# Nanobody edits against a RelE/ParE family toxin

The target is a type II toxin-antitoxin system RelE/ParE family toxin from Streptomycetaceae: MYALKYDATIAAVWDSLPPSVSARLSDVLASACTDPFTVTVPYGEDDGIMRMLVLDEVLVVIYLGHQTKTLHIYQIDYLG

The starting binder is a nanobody: EVQLVESGGGLVQAGGSLRLSCVASGIDVSRILIAWYRQPPGNERDWVATIFRTYINYADSVKGRFTVSRDNAKNTLYLQMNSLEPEDTATYYCWDATRGIWGQGTLVTVSS

A model of the two together, with the target as the first chain:
């Protein structure tokens, strides 16, 4: 199980999303922390580290630290 | 309900070309992320390509040979495969990761 990490900039974007979108994002990120590869695709090269997922109107880019068991949110884009 | 159905697979000679289709129902392909994966005989599924709106990304092994496109009027994704090699032999799937939906797959066999 990966630990979710994000900075204040990401937190602000997350808090700015419509409540239903924010809630669904939380659910998908929880799933990604359980098994990152089941809900993501490679971002850039298929290196097992940089991943992306899309939830309706939200694009998220993440970075995986496999030894630290951490999932870092690099980017959240609200496309709606 | 959401469905993805692949088609267009078959037997093709090395160096040849083939175009696969992924027809979607119950979702709008213009607004979602769809990925192509392939599963070589006796191996795990490998990522091939991703399309999401204007974002397109390819595995290194297929860059320059494969092209993903979308026909929104037909709610269909295409994978144009050129310069096919025996190593491209696999069952090809389209996938909506967010909904956990895979197509049934279409077999591509590339002979030497």

The site spans the target's helical Thr38 and Val39, a loop from Thr40 to Asp46, strand residues Met52 to Val54 and Leu59, and nearby loop residues including Glu57 and Leu79. Numbering runs sequentially along each chain, without an antibody scheme.

All structures and binding outcomes here are computed by a prediction model, not measured. Each mutant edits the nanobody and is compared with the best design so far, which stays unless replaced.

## The binding loops

Problem: What does glutamine in place of Ala97, in CDR3, do?

Solution: Computed binding goes down sharply. Alanine only grazes the target's Val39, and the model cannot place the mutant reliably, so contacts offer no explanation.

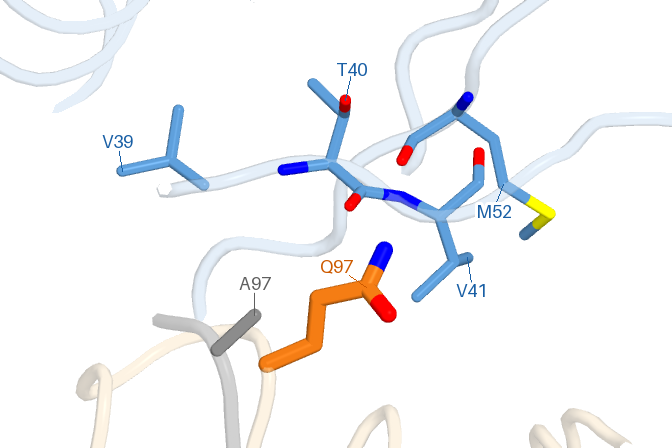
Glutamine in place of Ala97, overlaid on the earlier pose near target Val39 and Val41, with the old side chain gray, the new one orange and target residues blue. Each close-up shows one of several predicted models, with close polar atoms joined by dashes; the text counts only contacts that most of the models share.

Problem: How does lysine in place of Tyr55, in CDR2, fare?

Solution: It is predicted to be very damaging. Tyrosine rests against the target's Tyr43 and Met52, whereas the mutant has no dependable pose. A flexible, charged chain is probably a poor substitute for a ring on this largely nonpolar surface.

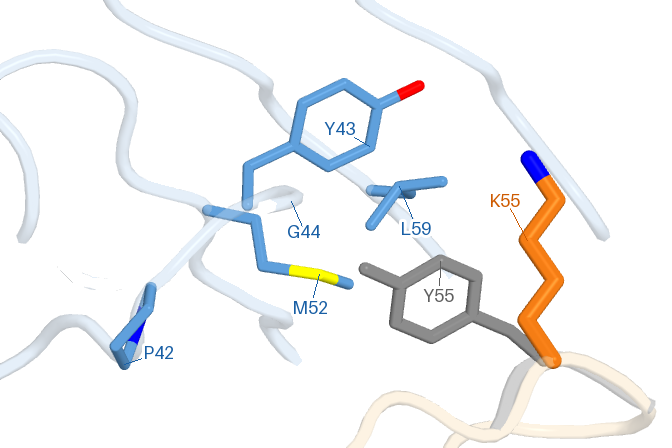
Lysine in place of Tyr55, overlaid on the earlier pose near target Tyr43 and Met52.

Problem: What follows from lysine in place of Arg31, glycine in place of Asn57 and serine in place of Thr98?

Solution: The mutant is far less likely to bind, by the model, and its placement is uncertain. Arg31 in CDR1 only skims the target's Asp56 and Glu57. Asn57 in CDR2 and Thr98 in CDR3 hydrogen-bond to the target backbone at Gly44 and Val54, respectively. No single edit can be blamed.

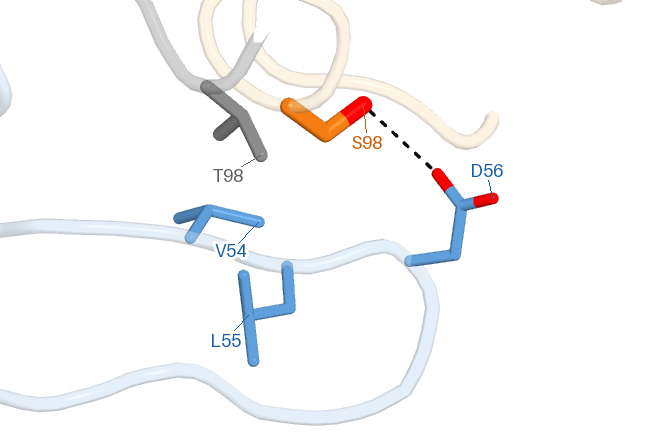
Serine in place of Thr98, near target Val54, Leu55 and Asp56.

## The hydrophobic patch around target Val54

Problem: What happens with leucine in place of Phe52, in CDR2?

Solution: The edit is expected to hurt badly. Phenylalanine covers the target's Val54, Leu59 and Leu79, and with leucine no convincing complex emerges. Hydrophobicity alone seems insufficient; the ring's breadth may matter.

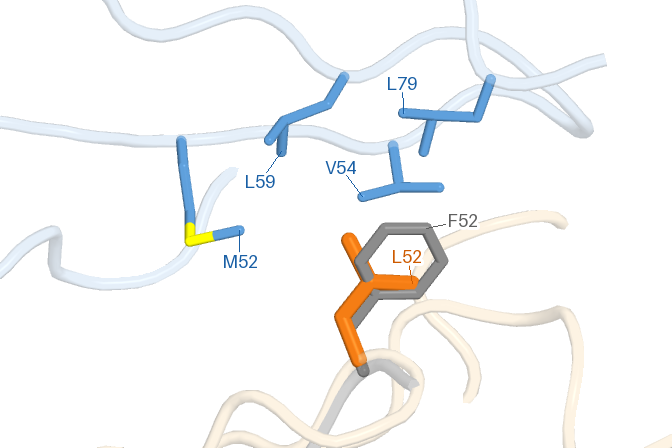
Leucine in place of Phe52, overlaid on the earlier pose near target Val54, Leu59 and Leu79.

Problem: And threonine in place of Phe52?

Solution: Computed binding again falls steeply, with no reliable pose. Short and partly polar, threonine probably cannot span the nonpolar patch that the ring covers.

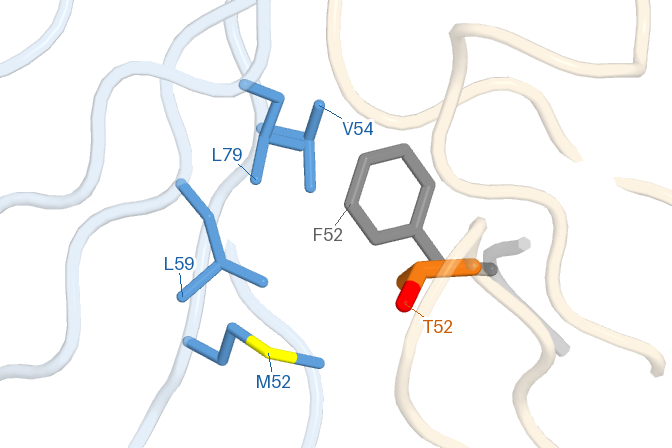
Threonine in place of Phe52, near target Val54, Leu59 and Leu79.

Problem: What about phenylalanine in place of Leu33, threonine in place of Phe52 and valine in place of Arg99?

Solution: The combination is predicted to be highly damaging and leaves the pose unresolved. Leu33 in CDR1 sits against the target's Val41 and Val54, and Arg99 in CDR3 forms a salt bridge with its Asp56. Threonine at 52 is costly alone, so the other edits cannot be judged.

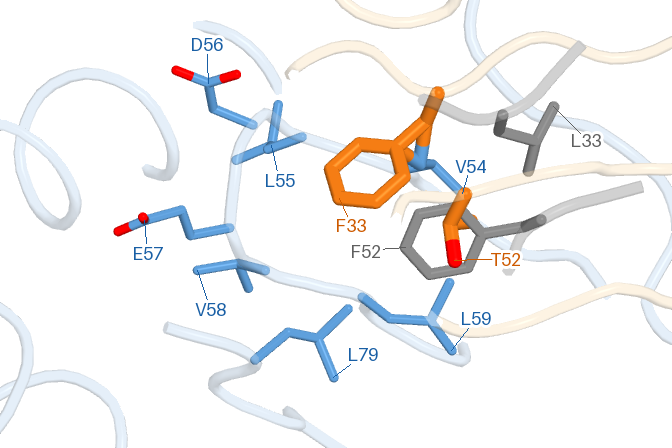
Phenylalanine in place of Leu33 and threonine in place of Phe52, near target Val54, Leu59 and Leu79.

Problem: What is the effect of tyrosine in place of Leu33?

Solution: By the model, binding becomes much less likely, and no trustworthy pose remains. The space by the target's Val41 and Val54 accommodates leucine, but may be too tight for a rigid ring with a hydroxyl.

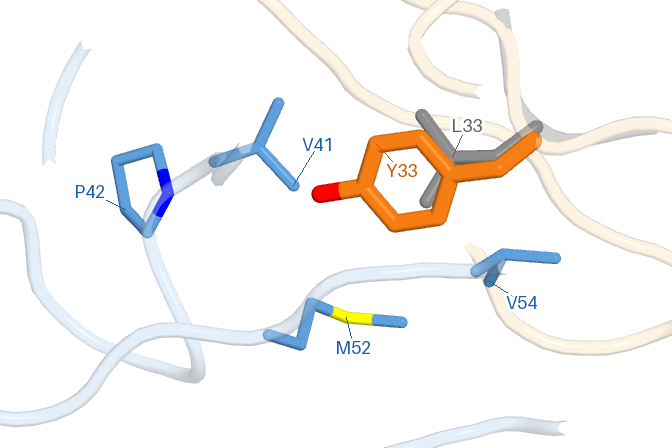
Tyrosine in place of Leu33, overlaid on the earlier pose near target Val41 and Val54.

## CDR3 and its neighboring loops

Problem: How does asparagine in place of Thr98 compare?

Solution: It is predicted to be tolerated, without displacing the best design so far. Asparagine keeps threonine's contact with the target's Leu55 but drops the hydrogen bond to its Val54 backbone. Elsewhere, binder Asp60 no longer lies near the like-charged target Glu45. Either the bond matters little or these changes offset each other.

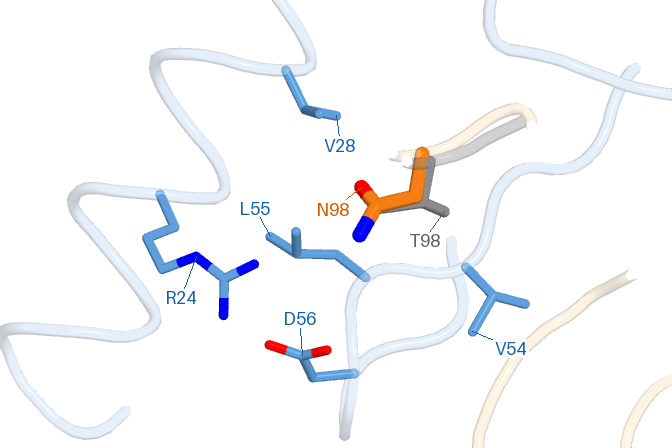
Asparagine in place of Thr98, near target Val54, Leu55 and Asp56.

Problem: What comes of lysine in place of Leu33, leucine in place of Phe52 and methionine in place of Tyr55?

Solution: Computed binding drops heavily, and the model settles on no pose. All the original side chains lie against nonpolar target residues, including Val41, Val54 and Met52. Lysine brings charge there and both rings disappear, though leucine at 52 alone could account for the result.

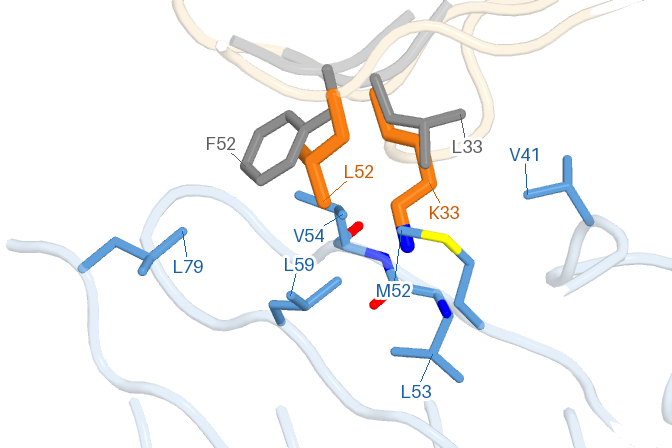
Lysine in place of Leu33 and leucine in place of Phe52, overlaid on the earlier pose near target Val41, Val54 and Leu59.

Problem: What does alanine in place of Thr98 do?

Solution: Computed binding goes up, and this mutant becomes the best design so far. Alanine gives up the hydrogen bond to the target's Val54 and the packing against its Leu55, merely brushing Val54 and Asp56. These losses do not explain the gain; perhaps a smaller residue lets CDR3 settle more comfortably.

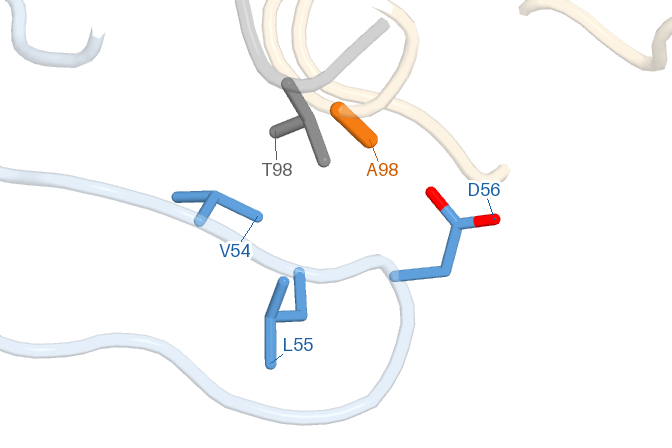
Alanine in place of Thr98, near target Val54, Leu55 and Asp56.

Problem: How do arginine in place of Ile32, phenylalanine in place of Leu33 and histidine in place of Tyr55 fare together?

Solution: They are expected to hurt greatly, and the mutant cannot be placed with confidence. Ile32 in CDR1 hardly reaches the target's Asp56, while Leu33 and Tyr55 make nonpolar contacts. Crowding at 33 or a smaller, more polar ring at 55 could contribute, but neither is isolated.

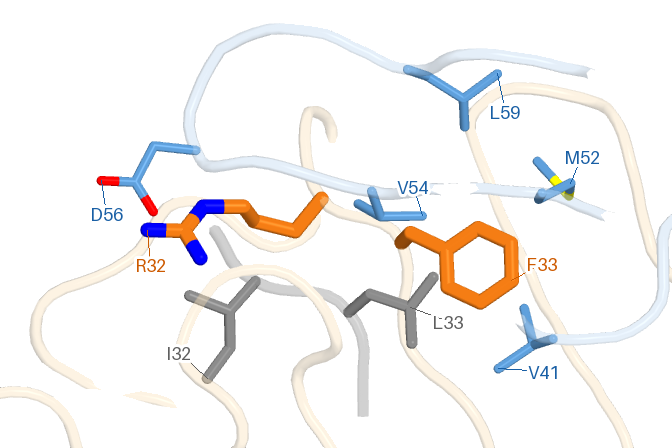
Arginine in place of Ile32 and phenylalanine in place of Leu33, near target Val41, Val54 and Asp56.

Problem: With alanine now at 98, what does glutamine in place of Ala97 do?

Solution: It is predicted to be advantageous and is carried forward. Ala97 has no lasting target contact here. Glutamine hydrogen-bonds to the target backbone at Val39 and Val54 and lies against Leu53 and Val54, its amide being able both to donate and to accept hydrogen bonds. The same edit is predicted to be very damaging beside Thr98, so its value appears to depend on its neighbor, perhaps through the loop's shape.

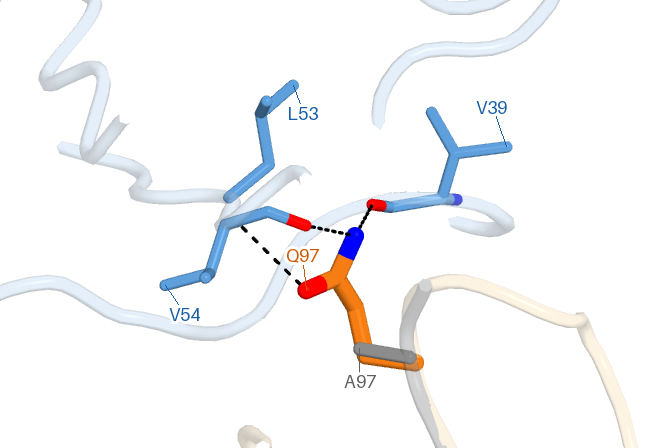
Glutamine in place of Ala97, near target Val39, Leu53 and Val54.

Problem: What results from isoleucine in place of Tyr55, serine in place of Gln97 and histidine in place of Arg99?

Solution: The model finds binding far less likely and offers no firm pose. The edits remove Tyr55, which now also hydrogen-bonds to the target's Gly44 backbone, glutamine's reach to target Val39 and Val54, and arginine's pairing with target Asp56. Their separate costs are unknown.

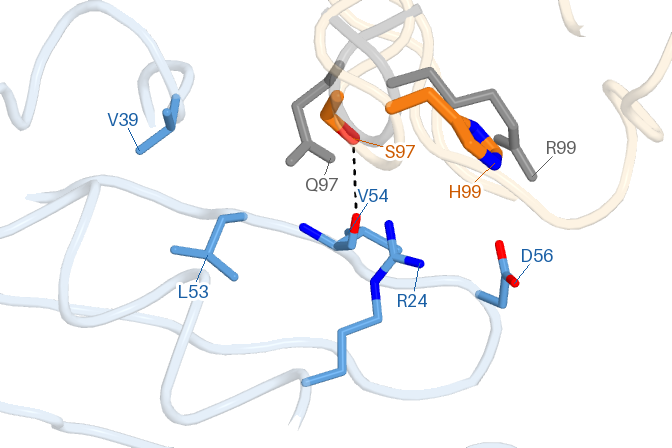
Serine in place of Gln97 and histidine in place of Arg99, near target Val39, Val54 and Asp56.

## The aromatic contacts and their surroundings

Problem: What about glycine in place of Leu33, arginine in place of Phe52 and histidine in place of Trp95?

Solution: Computed binding plunges, leaving no credible pose. Trp95 in CDR3 lies across the target's Thr38, Val39 and Val41, while Leu33 and Phe52 meet its Val54. Together the edits probably strip away much of the hydrophobic contact.

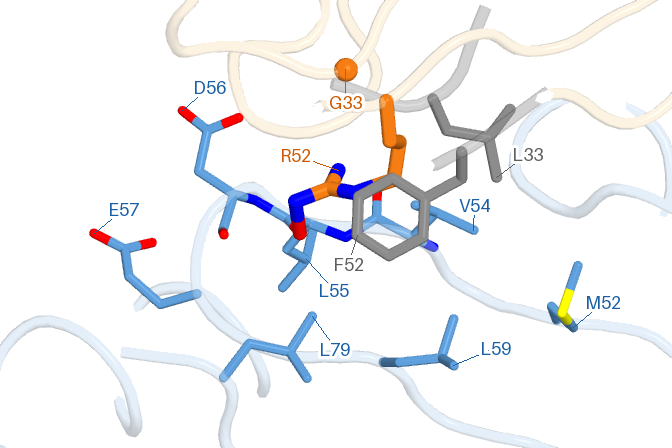
Glycine in place of Leu33 and arginine in place of Phe52, near target Val54, Leu59 and Leu79.

Problem: With Gln97 and Ala98 present, how does lysine in place of Tyr55 fare?

Solution: It is again predicted to be severely damaging. Lysine holds no steady contact, losing tyrosine's packing against the target's Tyr43 and Met52 and its hydrogen bond to Gly44. This suggests that both ring and hydroxyl suit the spot.

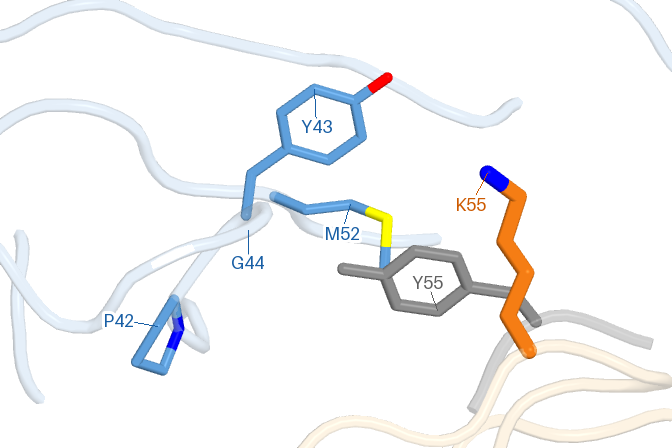
Lysine in place of Tyr55, near target Tyr43, Gly44 and Met52.

Problem: What is the effect of threonine in place of Trp95?

Solution: The mutant is much less likely to bind, by the model. Threonine keeps none of tryptophan's contacts with the target's Thr38, Val39 and Val41, and the nanobody shifts. Its framework Trp47 slides from target Pro42 and Asp46 to Gly44 and Glu45, its Tyr55 loses the bond to Gly44, and its Arg53 gains one to the target's Asp56 backbone. The large ring seems to anchor the orientation.

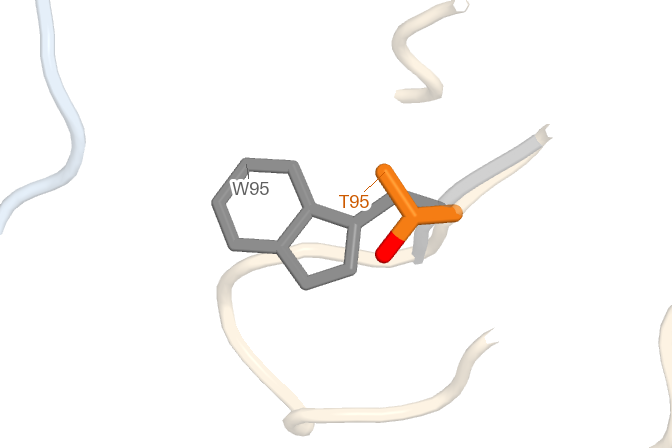
Threonine in place of Trp95, with the earlier binder overlaid on the mutant's pose and no target residue near enough to draw.

Problem: What follows from aspartate in place of Ala35, glycine in place of Tyr55 and methionine in place of Gln97?

Solution: A large loss of binding is predicted, with the pose undetermined. Ala35 in CDR1 just touches the target's Val41, an unpromising neighbor for a charge. Glycine removes the ring from target Tyr43, and methionine lacks glutamine's hydrogen-bonding amide. Any of these could contribute.

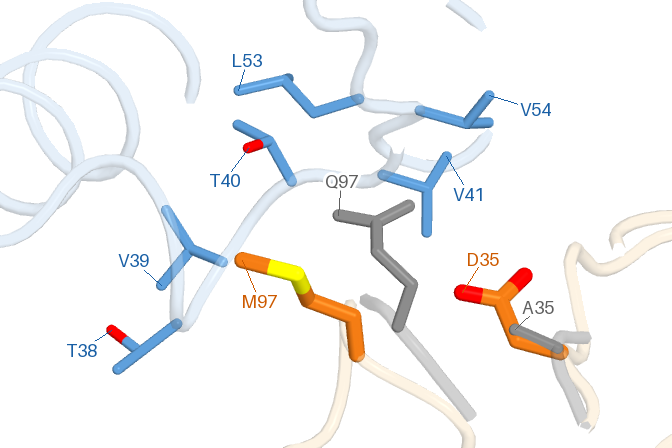
Aspartate in place of Ala35 and methionine in place of Gln97, overlaid on the earlier pose near target Val39, Val41 and Val54.

Problem: How do threonine in place of Ile32, serine in place of Ala98 and asparagine in place of Gly100 compare?

Solution: Together they are expected to help, and all are kept. Position 32 has no steady target contact before or after. Serine grazes the target's Val54 as alanine does, and Asn100 in CDR3 gains a light touch on its Thr38. Binder Arg99 loses its salt bridge to target Asp56. The contacts do not explain the gain, and no edit can be credited alone.

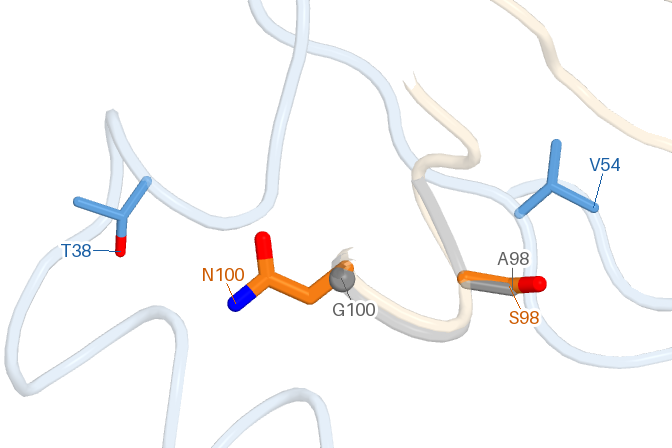
Serine in place of Ala98 and asparagine in place of Gly100, near target Thr38 and Val54.

Problem: In this background, what does threonine in place of Trp95 do?

Solution: Computed binding goes down sharply once more. The position loses its hold on the target's Thr38, Val39 and Val41, and the pose moves. Binder Leu33 trades target Val41 for Met52, Trp47 leaves target Pro42 and Asp46 for Gly44, and Arg53 again bonds to the target's Asp56 backbone. The repeat supports an anchoring role for tryptophan.

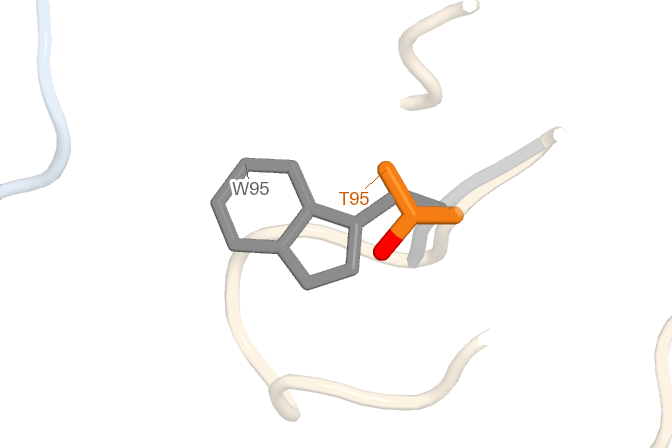
Threonine in place of Trp95, with the previous binder superimposed on the mutant's pose and no target residue close enough to show.

## The whole interface

The best design overall differs from the start by Thr32, Gln97, Ser98 and Asn100. It is far more likely to bind, by the model, and its predicted interface is confident.

Its sequence is: EVQLVESGGGLVQAGGSLRLSCVASGIDVSRTLIAWYRQPPGNERDWVATIFRTYINYADSVKGRFTVSRDNAKNTLYLQMNSLEPEDTATYYCWDQSRNIWGQGTLVTVSS

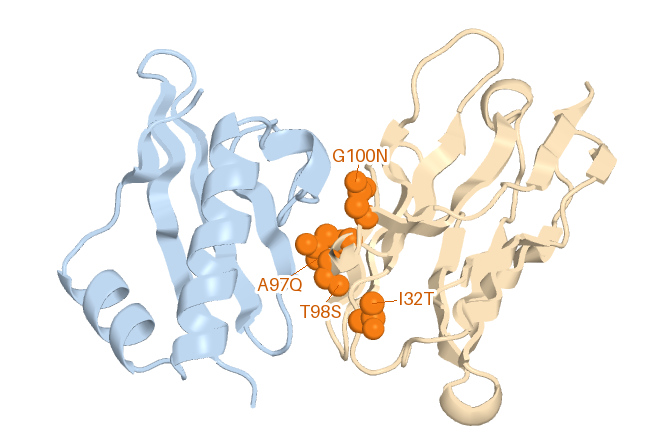
The final complex, with the target pale blue, the binder pale orange and side chains that differ from the start as orange spheres.

The predictions favor a hydrophobic, largely aromatic binder face: Phe52 over the target's Val54, Leu59 and Leu79, Tyr55 against its Tyr43 and Met52, and Trp95 across its Thr38, Val39 and Val41. A medium-sized aliphatic residue, Leu33, fits by target Val41 and Val54, with binder Trp47 and Thr50 also meeting that loop.

The favored polar contacts mostly reach the target backbone: Tyr55 and Asn57 to Gly44, and Gln97 to Val39 and Val54, with a small alanine or serine beside it at 98. Binder Arg31 pairs with target Glu57 in the final model, though its worth is not tested alone, and the Arg99 salt bridge appears dispensable.

The predictions argue against smaller or charged replacements for the rings at 52, 55 and 95, a bulky ring at 33, and glutamine at 97 while threonine remains at 98.